The target is an ABM domain-containing protein from Actinomycetes.

Target sequence: MPDQGVTFINVIEVAAADVDAFVDQWRERAALMRTAPGFRDVRLHRALLPDTRFQLINVAHWDSAEACEAAGLNPTVVASVDQARRVATANPALYEVVAEFP

Starting minibinder: MSEEEREEKEALAKRIERIIFRLLRILFRIFQSARRELREAEEAAEESGDERDREEFAREKRFFEFAIKVYSFPYDFFNAILEALRRAVEED

Structure prediction before any mutation:
């Protein structure tokens, strides 16, 4: 049976002026994360208007919670995230689909 | 390959995968200790402004950069094994 996998969602607080730099550094992290076993896909979403404190939302899909956790143990990724937290607040969690409309 | 053989191969791969994840978590905890020490030294230097604290922060920063390199080798090695296992299960 195909595995539904898990959804990783990170709601990111960052000043609008810092969004472009954050996205550039995020691309480097994503390049590493996409090589990790169990990775499916990722999209970083930018707010259409500046009136939300949540200017970026990262949505990714993984084979399992364990695969996602293991990918986050990459020391280069960890160091990059530490630098990003100097200008942004991360709110990550893992989710499963409990309802959907086709 | 028979369905029985495929199922046994998948089960073995899952067991190996779980062991590797456990080993990675152990190694990561050691690496996290280096991260914590660096963060503490940074905070101390910012708070006091003392030359000793700034020197300690510089030493911890160099050590952390070295720890990244040391930890990267086993991290990459274990991930290569995980990828090979995934490919082996998916091939006939």
């Amino acid at each position: 049976m195909p595995d539904q996998g898990v959804t990783f969602i990170n709601v990111i607080e960052v000043a609008a002026a810092d969004v472009d730099a954050f996205v550039d550094q995020w691309r480097e992290r994503a390049a590493l994360m996409r090589t990790a076993p169990g990775f499916r896909d990722v999209r970083l979403h930018r707010a259409l208007l500046p009136d939300t404190r949540f200017q970026l939302i990262n949505v990714a899909h993984w084979d399992s919670a364990e695969a996602c956790e293991a990918a986050g143990l990459n020391p280069t990724v960890v160091a990059s995230v530490d630098q990003a937290r100097r200008v942004a607040t991360a709110n990550p969690a893992l989710y499963e689909v409990v309802a959907e409309f086709p | 390959m028979s369905e029985e053989e495929r199922e046994e191969k998948e089960a073995l791969a899952k067991r190996i995968e779980r062991i590797i994840f456990r080993l990675l978590r152990i190694l990561f905890r050691i690496f996290q200790s280096a991260r914590r020490e660096l963060r503490e030294a940074e905070e101390a230097a910012e708070e006091s402004g003392d030359e000793r604290d700034r020197e300690e922060f510089a030493r911890e920063k160099r050590f952390f950069e070295f720890a990244i390199k040391v930890y990267s080798f086993p991290y990459d090695f274990f991930n290569a094994i995980l990828e090979a296992l995934r490919r082996a299960v998916e091939e006939d």

Every structure here, and every verdict on binding, is computed rather than measured.

Would you say the binder edit Y71W pushes affinity up or down? Down, by prediction. On the binder's second helix, Y71 hydrogen-bonds to the backbone of target L73 and rests against target P75. Tryptophan is bulkier and lacks the hydroxyl, which may be why this mutant cannot be placed reliably on the target.

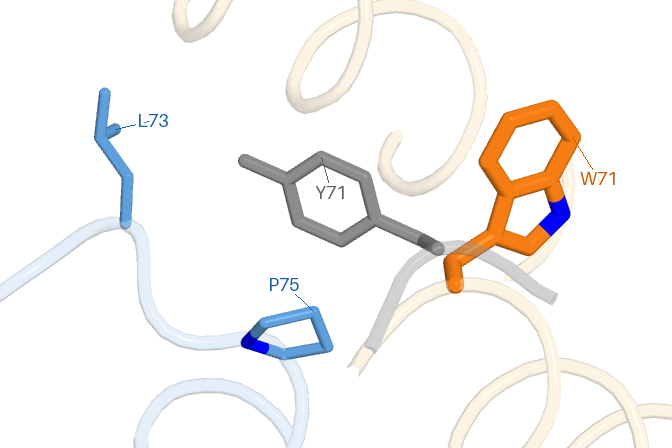
Y71W beside target L73 and P75, with the old side chain gray, the new one orange and target residues blue. Dashes in these pictures mark polar contacts in a single prediction; some don't hold up in repeat predictions, and the text doesn't count them.

Does I68N make the binder bind better? No, it is predicted to bind worse. I68, also on the second helix, lies against target P75. With asparagine the binding mode becomes uncertain, plausibly because a polar amide is a poor partner for proline's nonpolar ring.

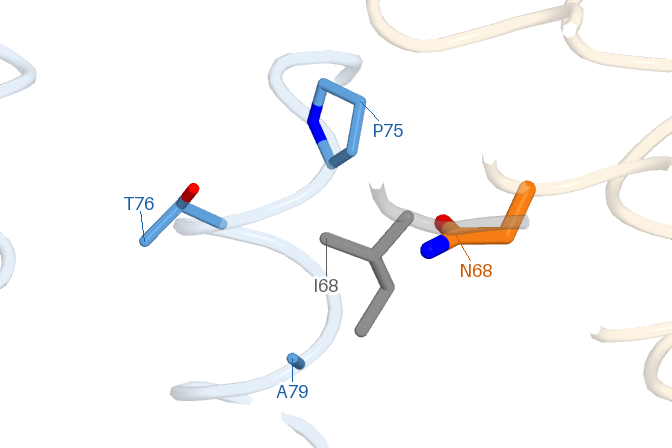
I68N near target P75, T76 and A79.

Which way does binding move with A34V and R35L together? Downward, in the model. On the first helix, A34 has no lasting target contact, while R35 leans on target V78 and forms a salt bridge with target D82. No clear pose emerges. Losing the charge pair could explain this, though either edit may contribute.

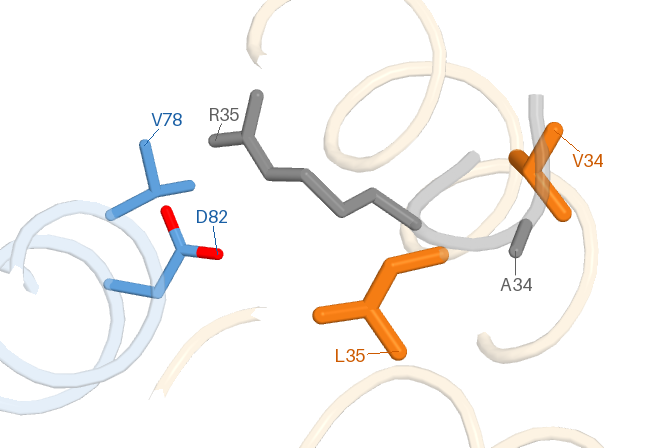
R35L and A34V laid onto the earlier design's pose, near target V78 and D82.

What happens to binding with F21E and Y75M? It is expected to fall. Binder F21 covers target E66 and A70, and binder Y75 lies across target L73, N74 and P75. The mutant has no dependable placement. It gives up both rings and may bring a negative charge near target E66.

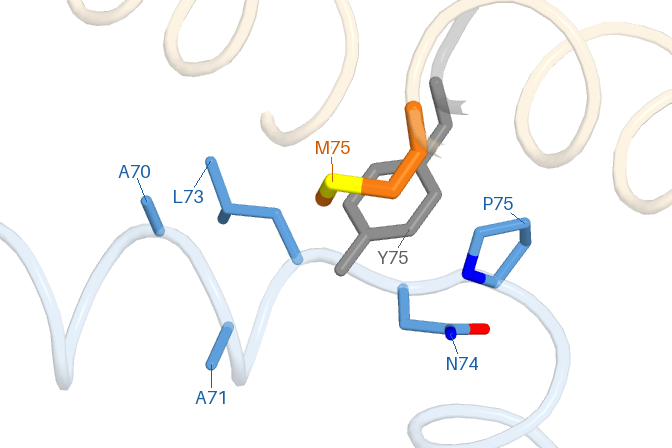
Y75M overlaid on the earlier pose, with target A70, L73, N74 and P75.

Would you rate R35H with N79H as positive, negative or null for affinity? Negative, the prediction says. R35 pairs with target D82, and N79, on the second helix, touches target P37. Histidine is shorter than arginine and mostly uncharged, so the salt bridge probably suffers, but neither histidine's contacts can be established.

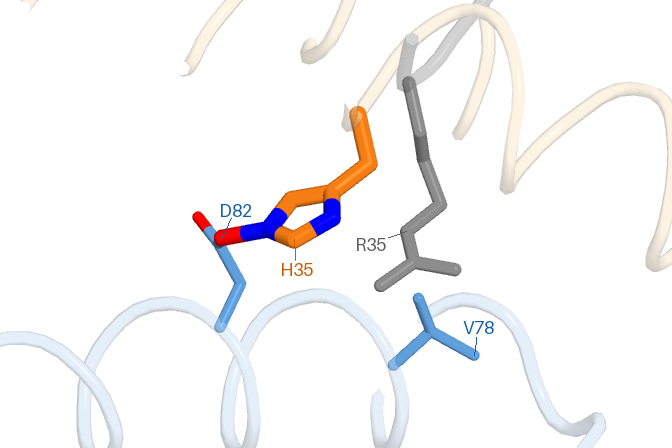
R35H beside target V78 and D82.

What is the predicted effect of F21N with F28S? Negative. These first-helix rings meet the target at E66 and A70, and at L73 and V78, respectively. Small polar replacements would bury less of that surface, a possible reason the complex is left unresolved.

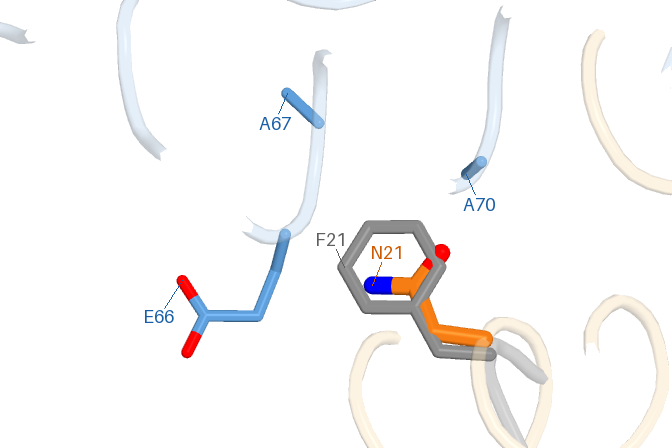
F21N superimposed on the earlier pose, near target E66, A67 and A70.

Do you think F31Y with L82F raises or lowers affinity? It lowers computed affinity. F31 on the first helix sits against target P75 and V78, and L82 on the second against target P37. An added hydroxyl or a larger side chain might disturb these nonpolar fits; without a trustworthy pose, we cannot tell which.

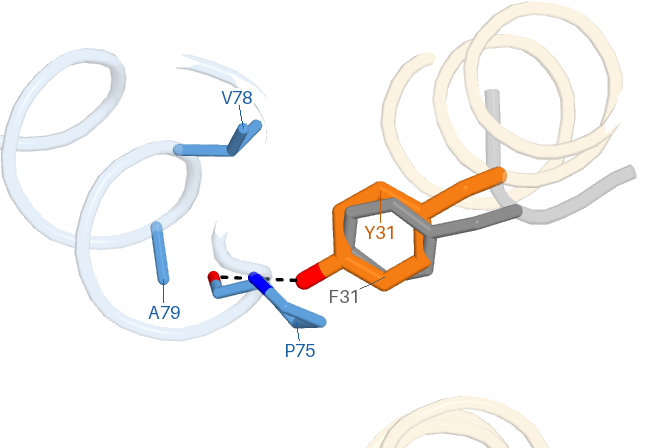
F31Y with target P75, V78 and A79.

Does F28R with E83A improve binding? No, modelled binding weakens, and the binder's placement is doubtful. F28 contacts target L73 and V78, whereas binder E83 only grazes target P37. Putting a charge against the hydrophobic pair is a plausible cause, although the edits are not separated.

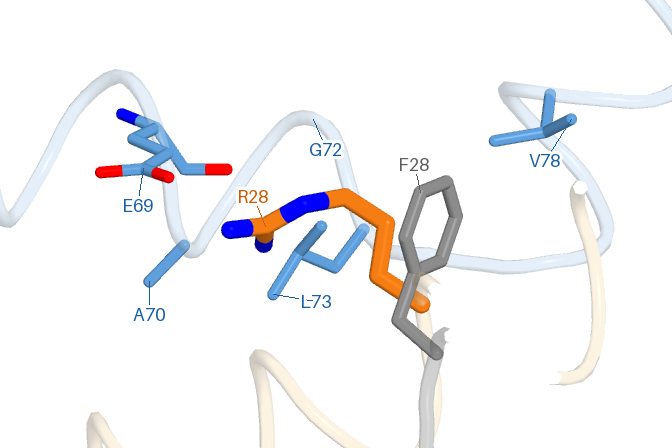
F28R laid onto the earlier pose, near target E69, L73 and V78.

In which direction do R25Y and I68E take binding? Downward, as calculated. R25, on the first helix, forms a salt bridge with target E69 that tyrosine cannot make. Glutamate puts a charge where I68 meets target P75. Either could hurt, and no convincing arrangement is found.

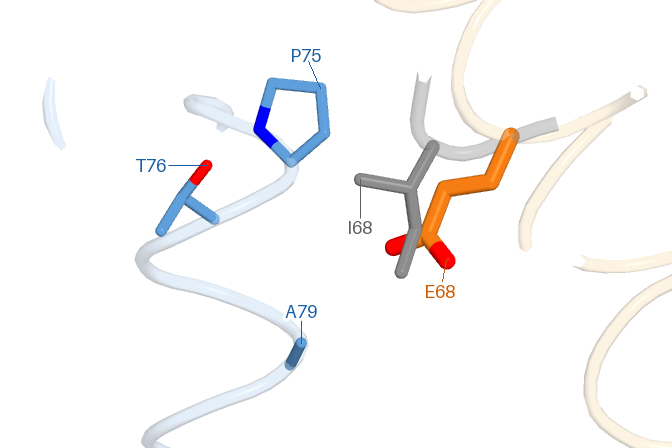
I68E near target P75, T76 and A79.

What becomes of binding in the N79A mutant? It is predicted to rise. Both asparagine and alanine touch target P37. Alanine favors helices and offers the proline a small nonpolar surface, either of which might help. This mutant replaces the starting design as the current lead.

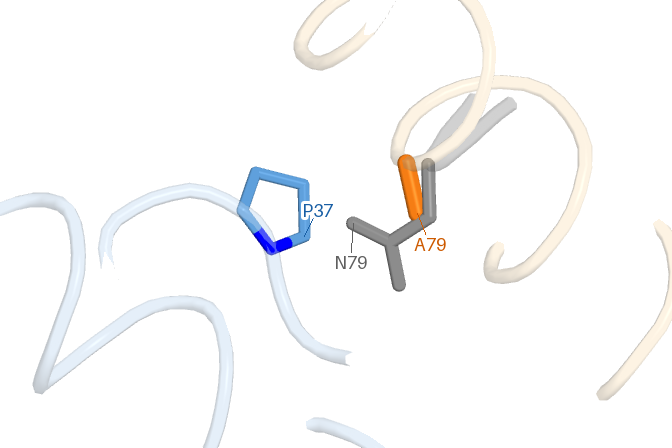
N79A beside target P37.

Is adding F28H positive, negative or null for affinity? Negative, according to the model. Phenylalanine lies against target L73 and V78, and with the smaller, more polar histidine the pose is uncertain. Weaker hydrophobic contact may be responsible in this particular sequence. The current lead stays.

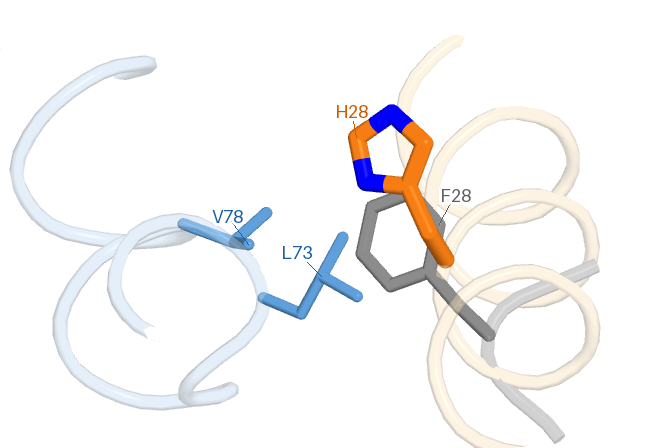
F28H with target L73 and V78.

What verdict describes the computed effect of E43D? Positive. Neither residue at this first-helix position makes steady contact with the target, so the contacts do not explain the gain. E43D joins N79A in the current lead.

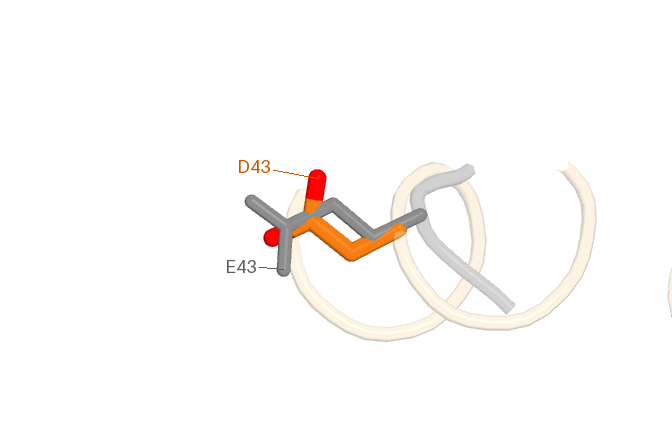
E43D, with no target residue close enough to draw.

What is your guess for E42Q with S72N, up or down? Neither, it seems: predicted affinity is about the same. On the first helix, E42's salt bridge to target R86 gives way to Q42 resting on that arginine and hydrogen-bonding to target Q83. Binder D43 and E46 take up salt bridges with target R86. On the second helix, S72 only brushes the target, while N72 meets its P75 and hydrogen-bonds to its T76. Binder F21 loses contact with target A67. New contacts need not bring a net gain, and neither edit is kept.

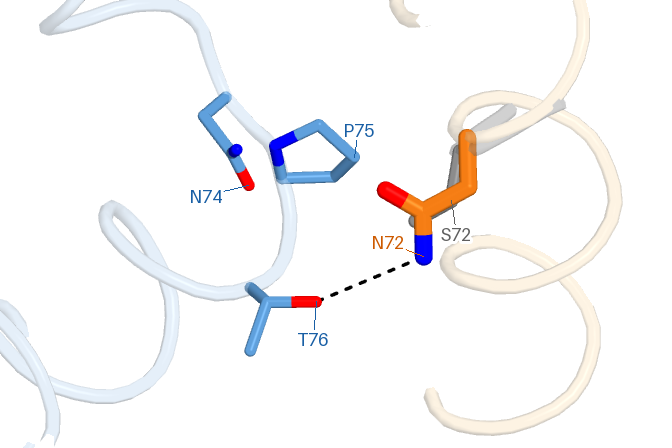
S72N near target N74, P75 and T76.

Does F28H with E42Q make binding better? Yes, predicted binding goes up. H28 keeps phenylalanine's contacts with target L73 and V78. Q42 again trades its salt bridge for a hydrogen bond to target Q83 and contact with target R86, which pairs with binder D43 and E46. Yet F28H alone hurt an earlier design, and E42Q with S72N changed little, so the benefit seems to depend on the combination and its background. Both edits enter the current lead.

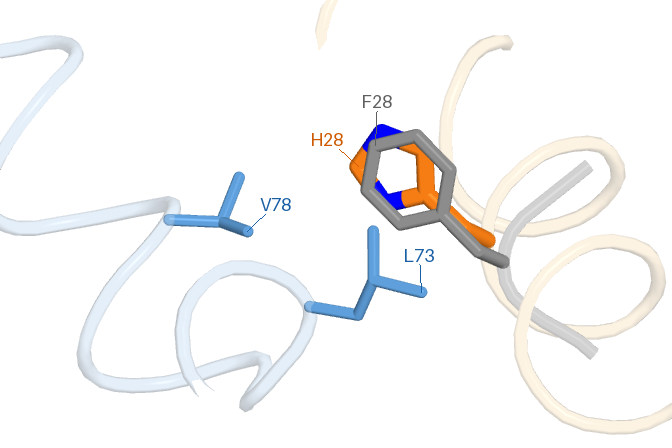
F28H beside target L73 and V78.

Where does binding head with the binder edits F21Y and R86N? Sharply downward, in the prediction. Y21 keeps contact with target E66 and A70, adds target A67, and hydrogen-bonds to the target backbone at E66 and A67. But the binder's own R86, on the second helix, lies against target P37 and G38 and forms a salt bridge with target D63, whereas N86 scarcely reaches P37. Binder Q42 also loses its hydrogen bond. These losses may outweigh the gains, though neither edit is tested alone.

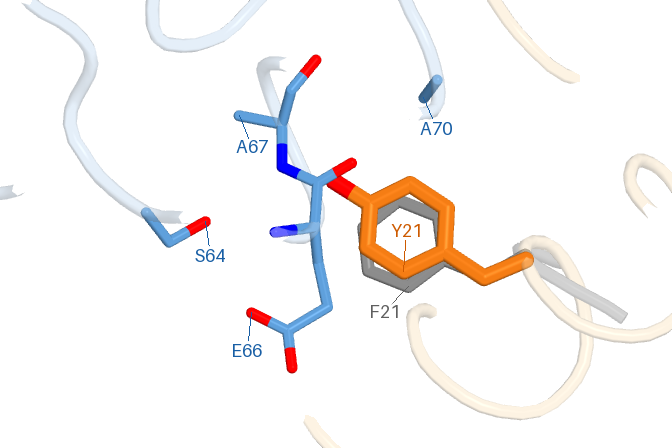
F21Y with target S64, E66, A67 and A70.

What happens to binding with E83R? It is expected to drop steeply. In the current lead, E83 on the second helix rests against target P37; with arginine, no reliable complex emerges. Reversing the charge one turn from binder R86 might unsettle this region, but that is conjecture.

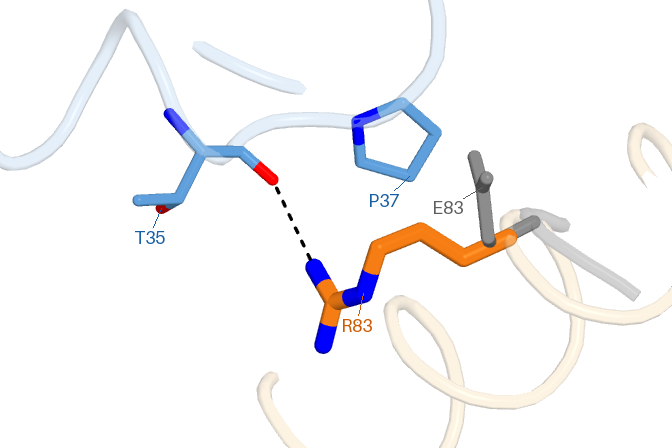
E83R near target T35 and P37.

How would you rate R35L alone: positive, negative or null? Strongly negative for modelled affinity. Leucine touches target D82 but gives up arginine's salt bridge to it and the contact with target V78. Binder R39 now pairs with D82, and binder Y75 hydrogen-bonds to the backbone of target A70. Meanwhile binder Q42 loses its hydrogen bond, and binder I68 and R86 come away from target P75 and P37, respectively. R35 thus appears to help seat the whole interface, and it stays.

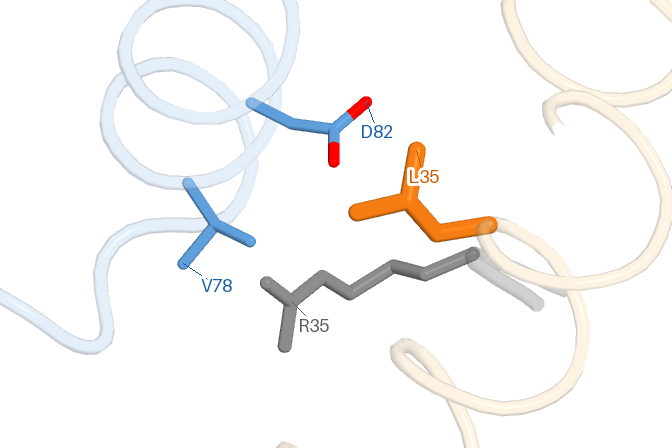
R35L beside target V78 and D82.

The best design overall carries F28H, E42Q, E43D and N79A. It is predicted to bind far better than the start, with a confidently modelled interface.

Final sequence: MSEEEREEKEALAKRIERIIFRLLRILHRIFQSARRELREAQDAAEESGDERDREEFAREKRFFEFAIKVYSFPYDFFAAILEALRRAVEED

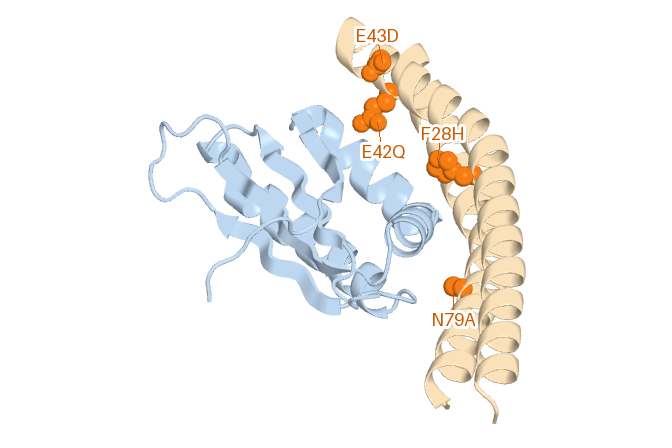
The final complex, with the target pale blue, the binder pale orange and side chains that differ from the start as orange spheres.

What, then, does this target want? The predictions favor nonpolar and aromatic side chains over its L73, P75, V78 and A79, supplied by binder F31, F64, I68 and Y75, with binder F21 covering target E66 and A70. They prefer tyrosine to tryptophan at binder position 71. Position 28 suits a ring, with histidine favored only in the design also carrying Q42 and D43. Around target P37, they favor a small alanine at binder position 79 alongside L82 and E83.

Around that core, the predictions favor complementary charges: binder R25, R35 and R86 facing target E69, D82 and D63, and binder D43 and E46 facing target R86, with binder Q42 hydrogen-bonding to target Q83. They argue against polar residues at binder position 68, a charge reversal at 83, and removing the arginine at 35 or, less certainly, at 86.